# Tuning an antibody against N-acetyl-gamma-glutamyl-phosphate reductase

The target is a gammaproteobacterial N-acetyl-gamma-glutamyl-phosphate reductase, possibly just one domain of it: MLNTLIVGASGYAGAELVTYVNRHPHMNITALTVSAQSNDAGKLISDLHPQLKGIVDLPLQPMSDISEFSPGVDVVFLATAHEVSHDLAPQFLEAGCVVFRPFRRVSC

The starting binder is an antibody Fv: VH: DVKLVESGGGLVKPGGSLKLSCAASGFTFSDYDMSWVRQTPEKRLEWVAIIYAVRGKIYYSDSVKGRFTISRDNAKNTLYLQMSSLKSEDTAMYYCTRDQRRRGSNGYEYYWGQGTSVTVSS VL: DIQMTQSPASLSASVGETVTITCRASGNLNYRVAWYQQKQGKSPQLLVYNGLSLADGVPSRFSGSGSGTQYSLKINSLQPEDFGSYYCQHYGGKSYTFGGGTKLEIK

Modelled complex:
């Protein structure tokens, strides 16, 4: 079982990843994060995306330091803008996490 | 069902050593972060140590760092706490805890054992 | 390290009253807060996690609230089974800190 963090979880891409990880037989959602400045901090993902009510009712947590999350995390999905993903990916890799950037080139 | 059973507590003199064990059952032990938490005679709760399932990362409270060692044996489903250089301040009930969120639910699971008593006294 | 101050240390209340227990921290807790109930002779039981979320099987009269450095546990319409001790906890990843506890007694 892989402990999975979804960063930038509040948008449509984040909700898609939440659905994917929730159904995955080998992944577990450890936390959902947003930027420290997000107006969505403290809201449930299911309040923003009603299709998740009763399925994934996890809060969106502000992330100010990756070390609050990284020790217990195997896999990180960066559902953030390119510049934010570029800054965060090396930090999570240094901490020993596997990092995915689902918005990297999707065409062949 | 989930069961955590601590053992190895007892009476020990200051400067002495003890090794606590926590036998786990009812879940896939190797998938979960495990912790020790103690409760003092004054009823304060104090975190002692955590060992993460992922990459085996270990962290200690400052009060026990250098004196206590947390470890796990995933083949035996057992968590350990090796305590050395014991002080009167280490007198407490020691609880084993399973510290990981359940996948795909709106629930958070956090299980405590019944505890094992450690008394450090002359 | 984050320091936690829990208040009040003890509280007397009657069945049916509403009470609030508060934890204040020396730094931002980022919703990484749990609340526990401990009854005499038993291990602690989880009530609230992630600051706001009610654990499975916990009555809806319990609720968590807060942000930043201050989080609260509210108990509406106290029942006889709600008397006992309550603890907040910050789970910071590399360190974990409990509040000093609140003993809730029947008036």
């Amino acid at each position: 079982m892989l402990n999975t963090l979804i960063v930038g979880a509040s948008g449509y891409a984040g909700a898609e990843l939440v659905t994917y990880v929730n159904r995955h037989p080998h992944m577990n959602i450890t936390a959902l994060t947003v930027s420290a400045q997000s107006n969505d901090a403290g809201k449930l993902i299911s309040d923003l995306h009603p299709q998740l009510k009763g399925i994934v009712d996890l809060p969106l947590q502000p992330m100010s330091d990756i070390s609050e999350f990284s020790p217990g995390v195997d896999v990180v999905f960066l559902a953030t803008a390119h510049e934010v993903s570029h800054d965060l990916a090396p930090q999570f890799l240094e901490a020993g996490c596997v990092v995915f950037r689902p918005f990297r080139r999707v065409s062949c | 069902d989930v069961k955590l059973v601590e053992s190895g507590g007892g009476l020990v003199k200051p400067g002495g050593s003890l090794k606590l064990s926590c036998a786990a059952s009812g879940f896939t032990f190797s998938d979960y972060d495990m912790s020790w938490v103690r409760q003092t005679p004054e009823k304060r709760l104090e975190w002692v140590a955590i060992i993460y399932a992922v990459r085996g990362k270990i962290y200690y409270s400052d009060s026990v760092k250098g004196r206590f060692t947390i470890s796990r044996d995933n083949a035996k489903n057992t968590l350990y706490l090796q305590m050395s250089s014991l002080k009167s301040e280490d007198t407490a009930m020691y609880y084993c805890t399973r510290d990981q969120r359940r996948r795909g639910s709106n629930g958070y699971e956090y299980y405590w054992g019944q505890g094992t008593s450690v008394t450090v006294s002359s | 390290d984050i320091q936690m101050t829990q208040s009040p240390a003890s509280l007397s209340a009657s069945v049916g009253e509403t009470v609030t227990i508060t934890c204040r921290a020396s730094g931002n807790l980022n919703y990484r807060v749990a609340w526990y109930q401990q009854k005499q002779g038993k291990s602690p039981q989880l009530l609230v996690y992630n600051g706001l979320s009610l654990a499975d099987g916990v009555p809806s009269r319990f609720s968590g609230s807060g942000s930043g450095t201050q989080y609260s546990l509210k108990i509406n319409s106290l029942q006889p089974e709600d008397f006992g001790s309550y603890y907040c906890q910050h789970y910071g990843g590399k360190s974990y800190t409990f509040g000093g506890g609140t003993k809730l007694e029947i008036k």

The site combines helices, strands and loops. At the start, the heavy chain's CDR-H2 rests on the target loop from Pro71 to Asp74 and reaches Ala95 and Gly96, while the light chain covers Ala41, Gly42 and the stretch from Pro59 to Phe69.

Antibody residues carry H: or L: and are numbered sequentially along each chain; target residues have no prefix. Every structure and effect here is predicted, and none is measured. Each candidate is compared with the baseline, the best design so far.

## 1. H:Asp33Ile and H:Arg101Lys

H:Asp33 grazes Gly72, and H:Arg101 has no steady contact with the target. What should these mutations do to complex formation?

It is predicted to be strongly disfavoured, and no reliable pose emerges. Such sparse contacts don't explain the loss, though either residue might support the antibody's own loops. The starting design remains the baseline.

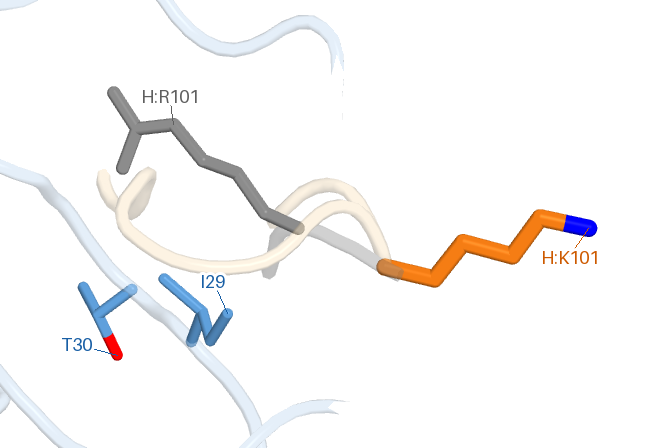
H:Arg101Lys overlaid on the baseline pose near Ile29 and Thr30, with the old side chain gray, the new one orange and target residues blue. Dashes in these pictures mark polar contacts in a single prediction; the text goes by what most predictions agree on, which may be fewer bonds.

## 2. L:Arg32Ile and L:Leu52Trp

L:Arg32 hydrogen-bonds to the Glu68 backbone and lies against Glu68 and Phe69, while L:Leu52 rests on Gly42. Is the predicted effect on affinity positive, negative or null?

Strongly negative. The candidate has no convincing placement and is dropped. Isoleucine cannot donate a side-chain hydrogen bond, and tryptophan may be too large beside Gly42; either could be responsible.

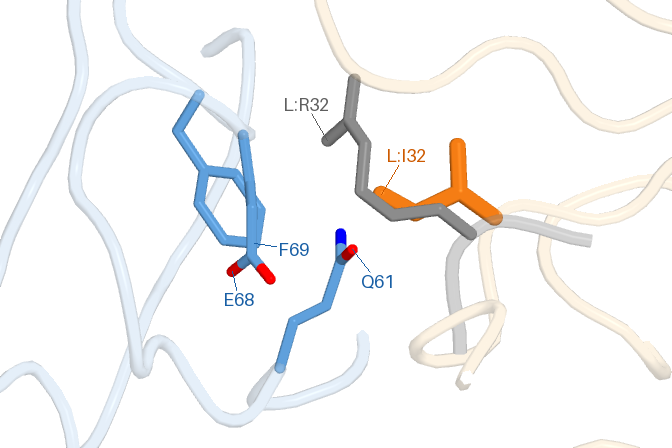
L:Arg32Ile with Gln61, Glu68 and Phe69.

## 3. H:Tyr52Trp and H:Gln100Ser

H:Tyr52 sits against Pro71 and Gly72, and H:Gln100 hydrogen-bonds to Asn3. Is the binder improved by these mutations?

It appears not: predicted binding worsens sharply, with no dependable pose. The larger ring may fit the proline poorly, or serine may fall short of Asn3. The baseline stands.

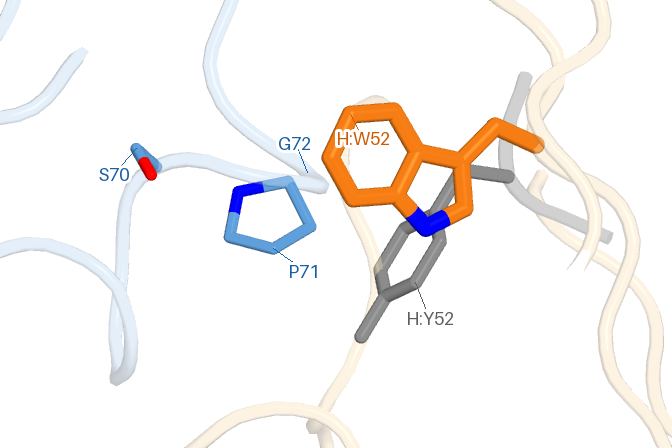
H:Tyr52Trp overlaid on the baseline pose beside Ser70, Pro71 and Gly72.

## 4. H:Val54Pro and H:Arg101Phe

H:Val54 nestles against Gly72, Val73 and Asp74, whereas H:Arg101 makes no lasting contact. Suppose both mutations were present. Would we expect a poorer binder?

Yes, a much poorer one is predicted, and its position on the target is unresolved. Proline restricts the backbone and could distort CDR-H2, although this is also another setback involving H:Arg101. Neither mutation is kept.

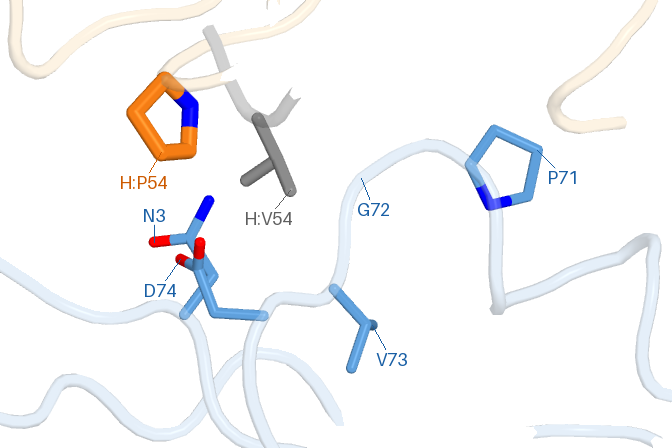
H:Val54Pro overlaid on the baseline pose, with Asn3 and Pro71 through Asp74.

## 5. H:Arg55Ala and L:Leu52Met

H:Arg55 hydrogen-bonds to the backbone of Ser70, Val73, Ala95 and Gly96, and L:Leu52 touches Gly42. With these mutations, does the modelled binder become less sticky?

Yes, it is predicted to be far less sticky, with no trustworthy pose. Arginine's guanidinium group can serve several backbone carbonyls at once, which alanine cannot do. That is the likelier cause, though methionine may contribute. The baseline is unchanged.

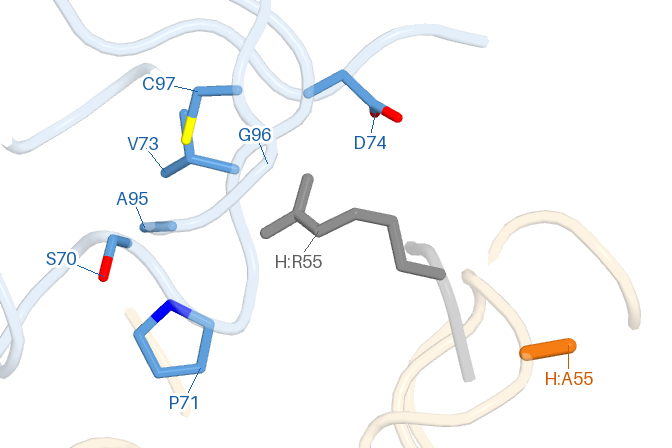
H:Arg55Ala overlaid on the baseline pose among Ser70, Val73, Ala95 and Gly96.

## 6. L:Asn30Lys and L:Ser53Leu

L:Asn30 leans on Pro62 and hydrogen-bonds to Ser64 and Glu68. L:Ser53 only brushes Asp57 and Pro59. How should complex formation respond?

It is predicted to be favoured, and this candidate becomes the baseline. L:Lys30 keeps the Pro62 and Ser64 contacts and forms a salt bridge with Glu68, while L:Leu53 settles onto Pro59. Charge pairing and the new nonpolar contact are both plausible sources of the gain.

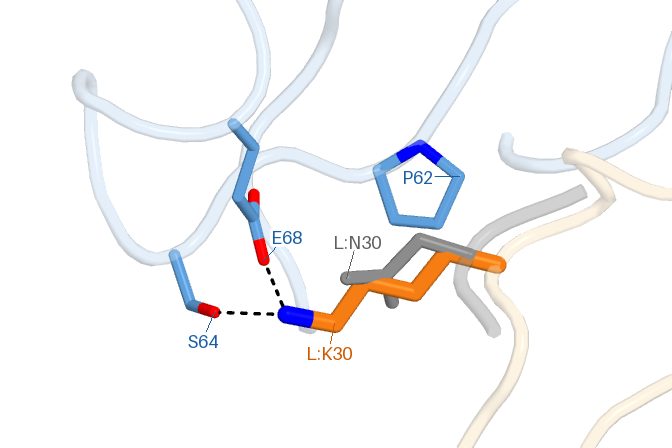
L:Asn30Lys with Pro62, Ser64 and Glu68.

## 7. H:Arg102Gly and L:Lys94Phe

The backbone of H:Arg102 hydrogen-bonds to Asn28, and L:Lys94 skims Ser67. Which way does predicted affinity move?

Steeply down, and no credible pose is found. Glycine could still make the backbone bond, but its flexibility may loosen CDR-H3. Phenylalanine may also be a poor neighbour for polar Ser67. Both are discarded.

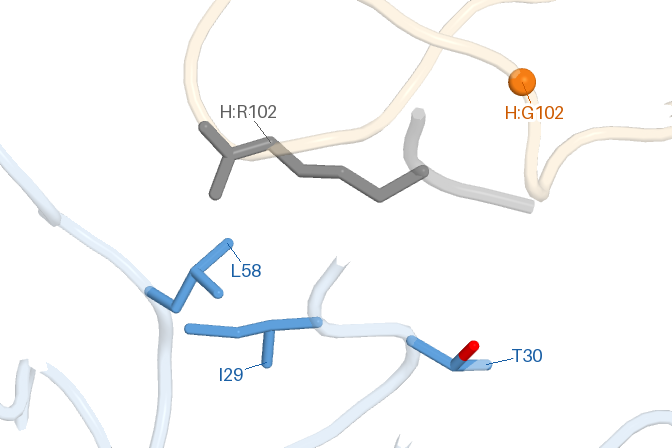
H:Arg102Gly overlaid on the baseline pose near Ile29, Thr30 and Leu58.

## 8. H:Val54Tyr and H:Arg55Leu

H:Val54 covers Gly72 through Asp74, next to the backbone hydrogen bonds made by H:Arg55. Does replacing both improve the binder?

It appears not; predicted binding weakens, and the baseline stays. The pose shifts, with H:Tyr54 against Leu2 and Asp74 and H:Leu55 against Asp74. H:Asp33 gains a hydrogen bond to Asn3, and the light chain picks up Phe69 and Gln61 contacts. These apparently cannot make up for losing the arginine's bonds, the H:Tyr52 contact with Pro71 and the L:Lys30 bond to Ser64.

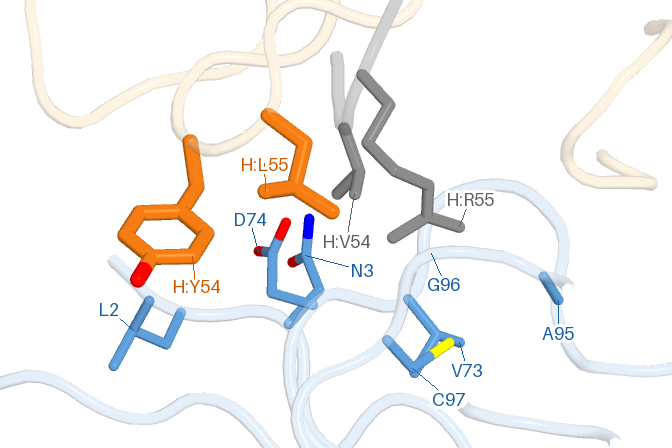
H:Val54Tyr and H:Arg55Leu with Leu2, Val73, Asp74, Ala95 and Gly96.

## 9. L:Lys30Asn and L:Tyr91Leu

L:Lys30 touches Pro62, bonds to Ser64 and pairs with Glu68. L:Tyr91 has no steady target contact. Would restoring the asparagine and adding leucine make a poorer binder?

No, a better one is predicted, and it becomes the baseline. L:Asn30 rests on Pro62 and hydrogen-bonds to Glu68, while L:Leu91 also makes no steady contact. The contacts don't explain the gain, though leucine might act through loop shape. The lysine's salt bridge seems dispensable.

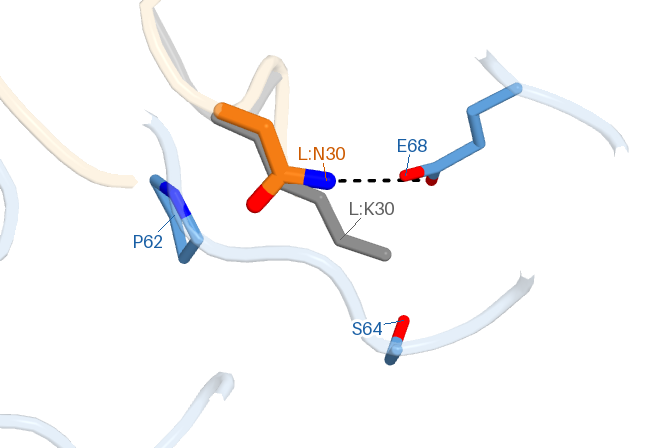
L:Lys30Asn with Pro62, Ser64 and Glu68.

## 10. H:Gly104Ser and L:Asn30His

H:Gly104 lightly touches Ile29 and Leu58, and L:Asn30 contacts Pro62 and Glu68. Is this candidate expected to be less sticky?

Yes, the prediction is much less sticky, so it is set aside. H:Ser104 only grazes Ile55. L:His30 leaves Pro62 to lie against Glu68 and Phe69, its backbone bonding to Gln61. L:Tyr31 loses Ala41 and L:Asn50 loses Pro59, suggesting that the ring, or an altered CDR-H3, unseats the light chain.

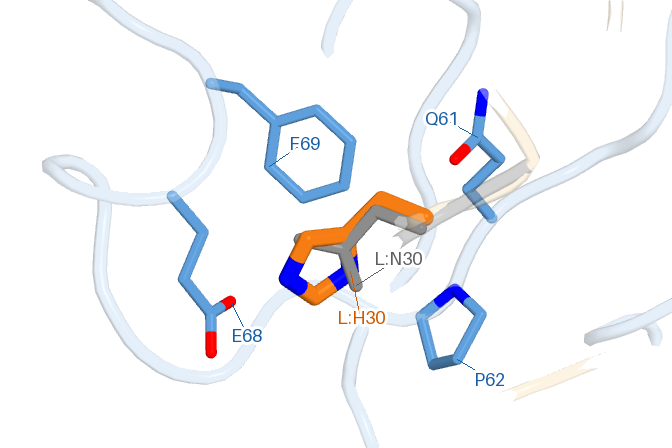
L:Asn30His with Gln61, Pro62, Glu68 and Phe69, the baseline binder overlaid on the new pose.

## 11. H:Tyr52Trp and L:Tyr31Asn

H:Tyr52 covers Pro71 and Gly72, while L:Tyr31 spans Ala41, Gly42 and Pro62. What is the forecast for complex formation?

It is predicted to be heavily disfavoured, with no well-defined pose, and the baseline holds. Asparagine probably cannot replace a broad ring on this patch. However, H:Tyr52Trp has now fared badly with different partners, so it is suspect too.

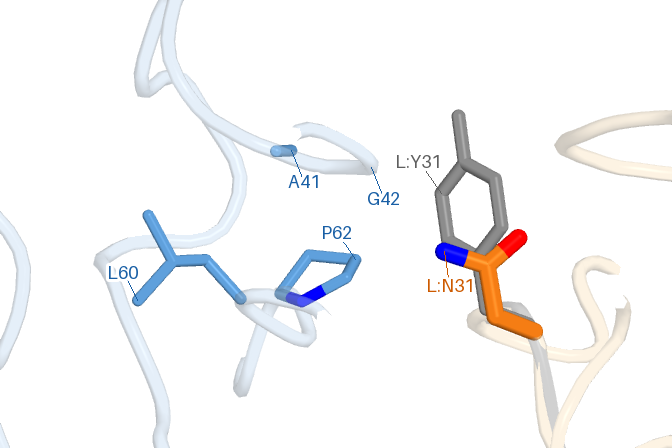
L:Tyr31Asn overlaid on the baseline pose beside Ala41, Gly42, Leu60 and Pro62.

## 12. H:Ala53Val and L:Asn30Ser

H:Ala53 makes no consistent target contact, and L:Asn30 touches Pro62 and bonds to Glu68. Is the computed effect on affinity positive, negative or null?

Positive, and both mutations join the baseline. L:Ser30 sits on Pro62 and hydrogen-bonds to its backbone, while H:Val53 still has no steady contact. L:Arg32 gains a bond to the Glu68 backbone, L:His90 bonds to Glu68 and H:Arg103 meets Pro25, although L:Tyr31 loses Ala41. The small serine may give its neighbours room at Glu68, but an indirect effect of valine is also possible.

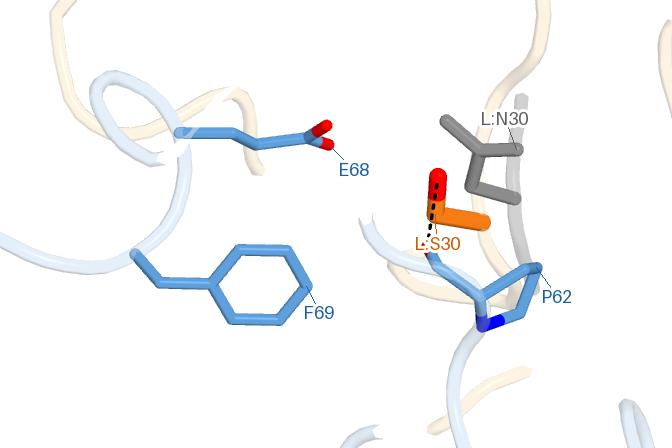
L:Asn30Ser with Pro62, Glu68 and Phe69.

## 13. H:Arg55Lys and L:Arg32His

H:Arg55 holds the backbone of Ser70, Val73, Ala95 and Gly96. L:Arg32 lies on Glu68 and Phe69, with a salt bridge to Glu68 and a hydrogen bond to its backbone. Do these mutations improve the binder?

It appears not; predicted binding falls a long way. H:Lys55 merely brushes Gly96, L:His32 keeps only the packing, and H:Arg103 loses its bond to the His24 backbone. Lysine retains the charge without the bonds, suggesting that guanidinium geometry matters. Both arginines stay.

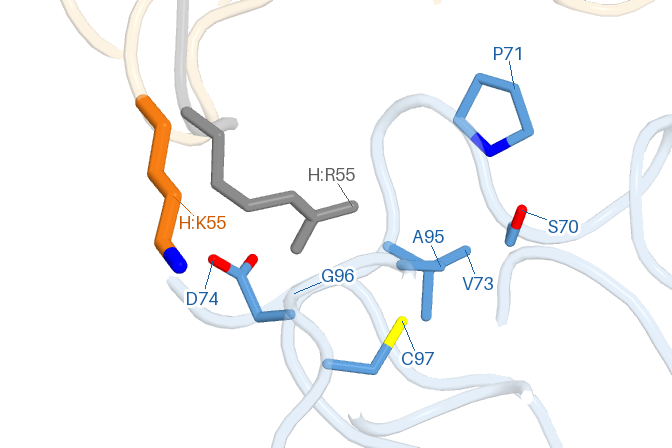
H:Arg55Lys with Ser70, Val73, Ala95 and Gly96.

## 14. H:Asn106Lys and L:Ser30Lys

H:Asn106 rests on Asp57 and L:Ser30 on Pro62, each hydrogen-bonding to its partner's backbone. Suppose both became lysine. Would the binder be poorer?

Yes, it is predicted to be far poorer and is not kept. H:Lys106 loses Asp57 despite their opposite charges, and H:Arg103 trades its Pro25 contact for Asn28. L:Lys30 makes the same contacts as in candidate 6, but L:Arg32 loses its salt bridge and packing with Glu68. Lysine at L:30 accompanied a gain earlier, so the damage may come from H:Lys106 or from competition for Glu68 in this baseline.

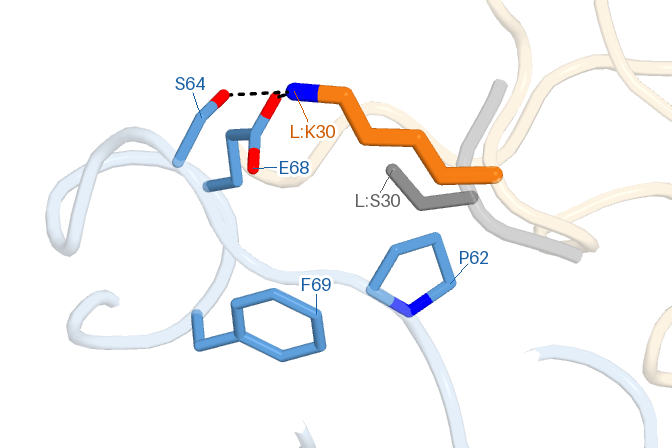
L:Ser30Lys with Pro62, Ser64, Glu68 and Phe69.

## 15. H:Arg103Phe and L:Gly92Glu

H:Arg103 lies against Met1 and Pro25 and hydrogen-bonds to the backbone of His24 and Pro25. L:Gly92 grazes Ser67 and Glu68. Does this pair make the modelled binder less sticky?

Yes, predicted stickiness drops greatly, and the baseline stands. H:Phe103 only skims Asn22, Asn28, Ile29 and Leu58, and L:Glu92 has no steady contact. The L:Ser30 backbone gains a bond to Gln61, but H:Arg55 loses Ser70 and L:Arg32 loses its salt bridge and packing with Glu68. Likely causes are the missing hydrogen-bond donors at H:103 and a new negative charge near Glu68.

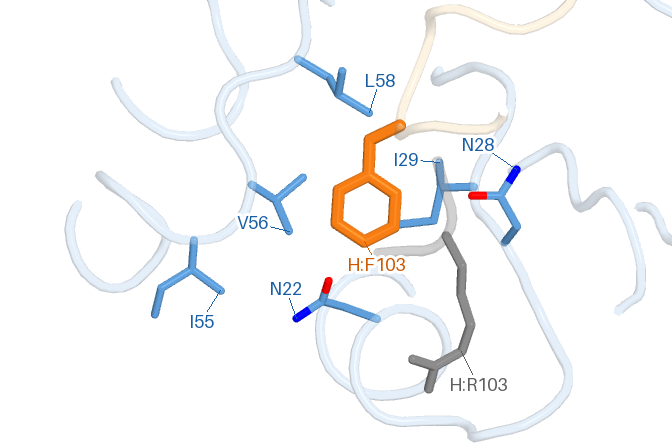
H:Arg103Phe with Asn22, Asn28, Ile29 and Leu58, the baseline binder overlaid on the new pose.

## What the target wants

Candidate 12 is the best design, carrying H:Ala53Val, L:Asn30Ser, L:Ser53Leu and L:Tyr91Leu. It is predicted to bind far better than the start, with a confidently modelled interface.

Its sequence is: VH: DVKLVESGGGLVKPGGSLKLSCAASGFTFSDYDMSWVRQTPEKRLEWVAIIYVVRGKIYYSDSVKGRFTISRDNAKNTLYLQMSSLKSEDTAMYYCTRDQRRRGSNGYEYYWGQGTSVTVSS VL: DIQMTQSPASLSASVGETVTITCRASGNLSYRVAWYQQKQGKSPQLLVYNGLLLADGVPSRFSGSGSGTQYSLKINSLQPEDFGSYYCQHLGGKSYTFGGGTKLEIK

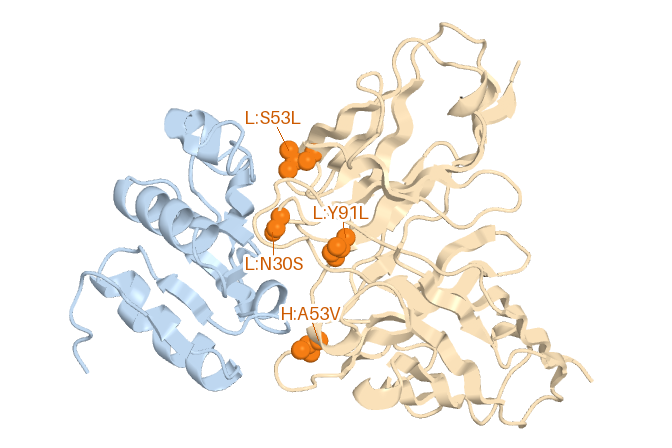
The final complex, with the target pale blue, the binder pale orange and side chains that differ from the start shown as orange spheres.

Because mutations came in pairs, individual preferences remain inferences. The predictions favour hydrogen-bond donors aimed at the target's backbone: arginine at H:55 for Ser70, Val73, Ala95 and Gly96, arginine at H:103 for His24 and Pro25, and asparagine at H:106 for Asp57. Glu68 is well served by L:Arg32 and L:His90, with a small serine nearby at L:30 on Pro62.

They also favour rings and nonpolar side chains on the prolines and glycines: tyrosines at H:52 and H:59 on Pro71, tyrosine at L:31 on Gly42 and Pro62, valine at H:54 beside Gly72, and possibly leucine at L:53 by Pro59.

The predictions argue against replacing those arginines, even with lysine at H:55, and against tryptophan at H:52, proline at H:54 or an acid near Glu68. A new salt bridge may simply displace an existing one, and even residues with little target contact, such as H:Arg101, may not be free to change.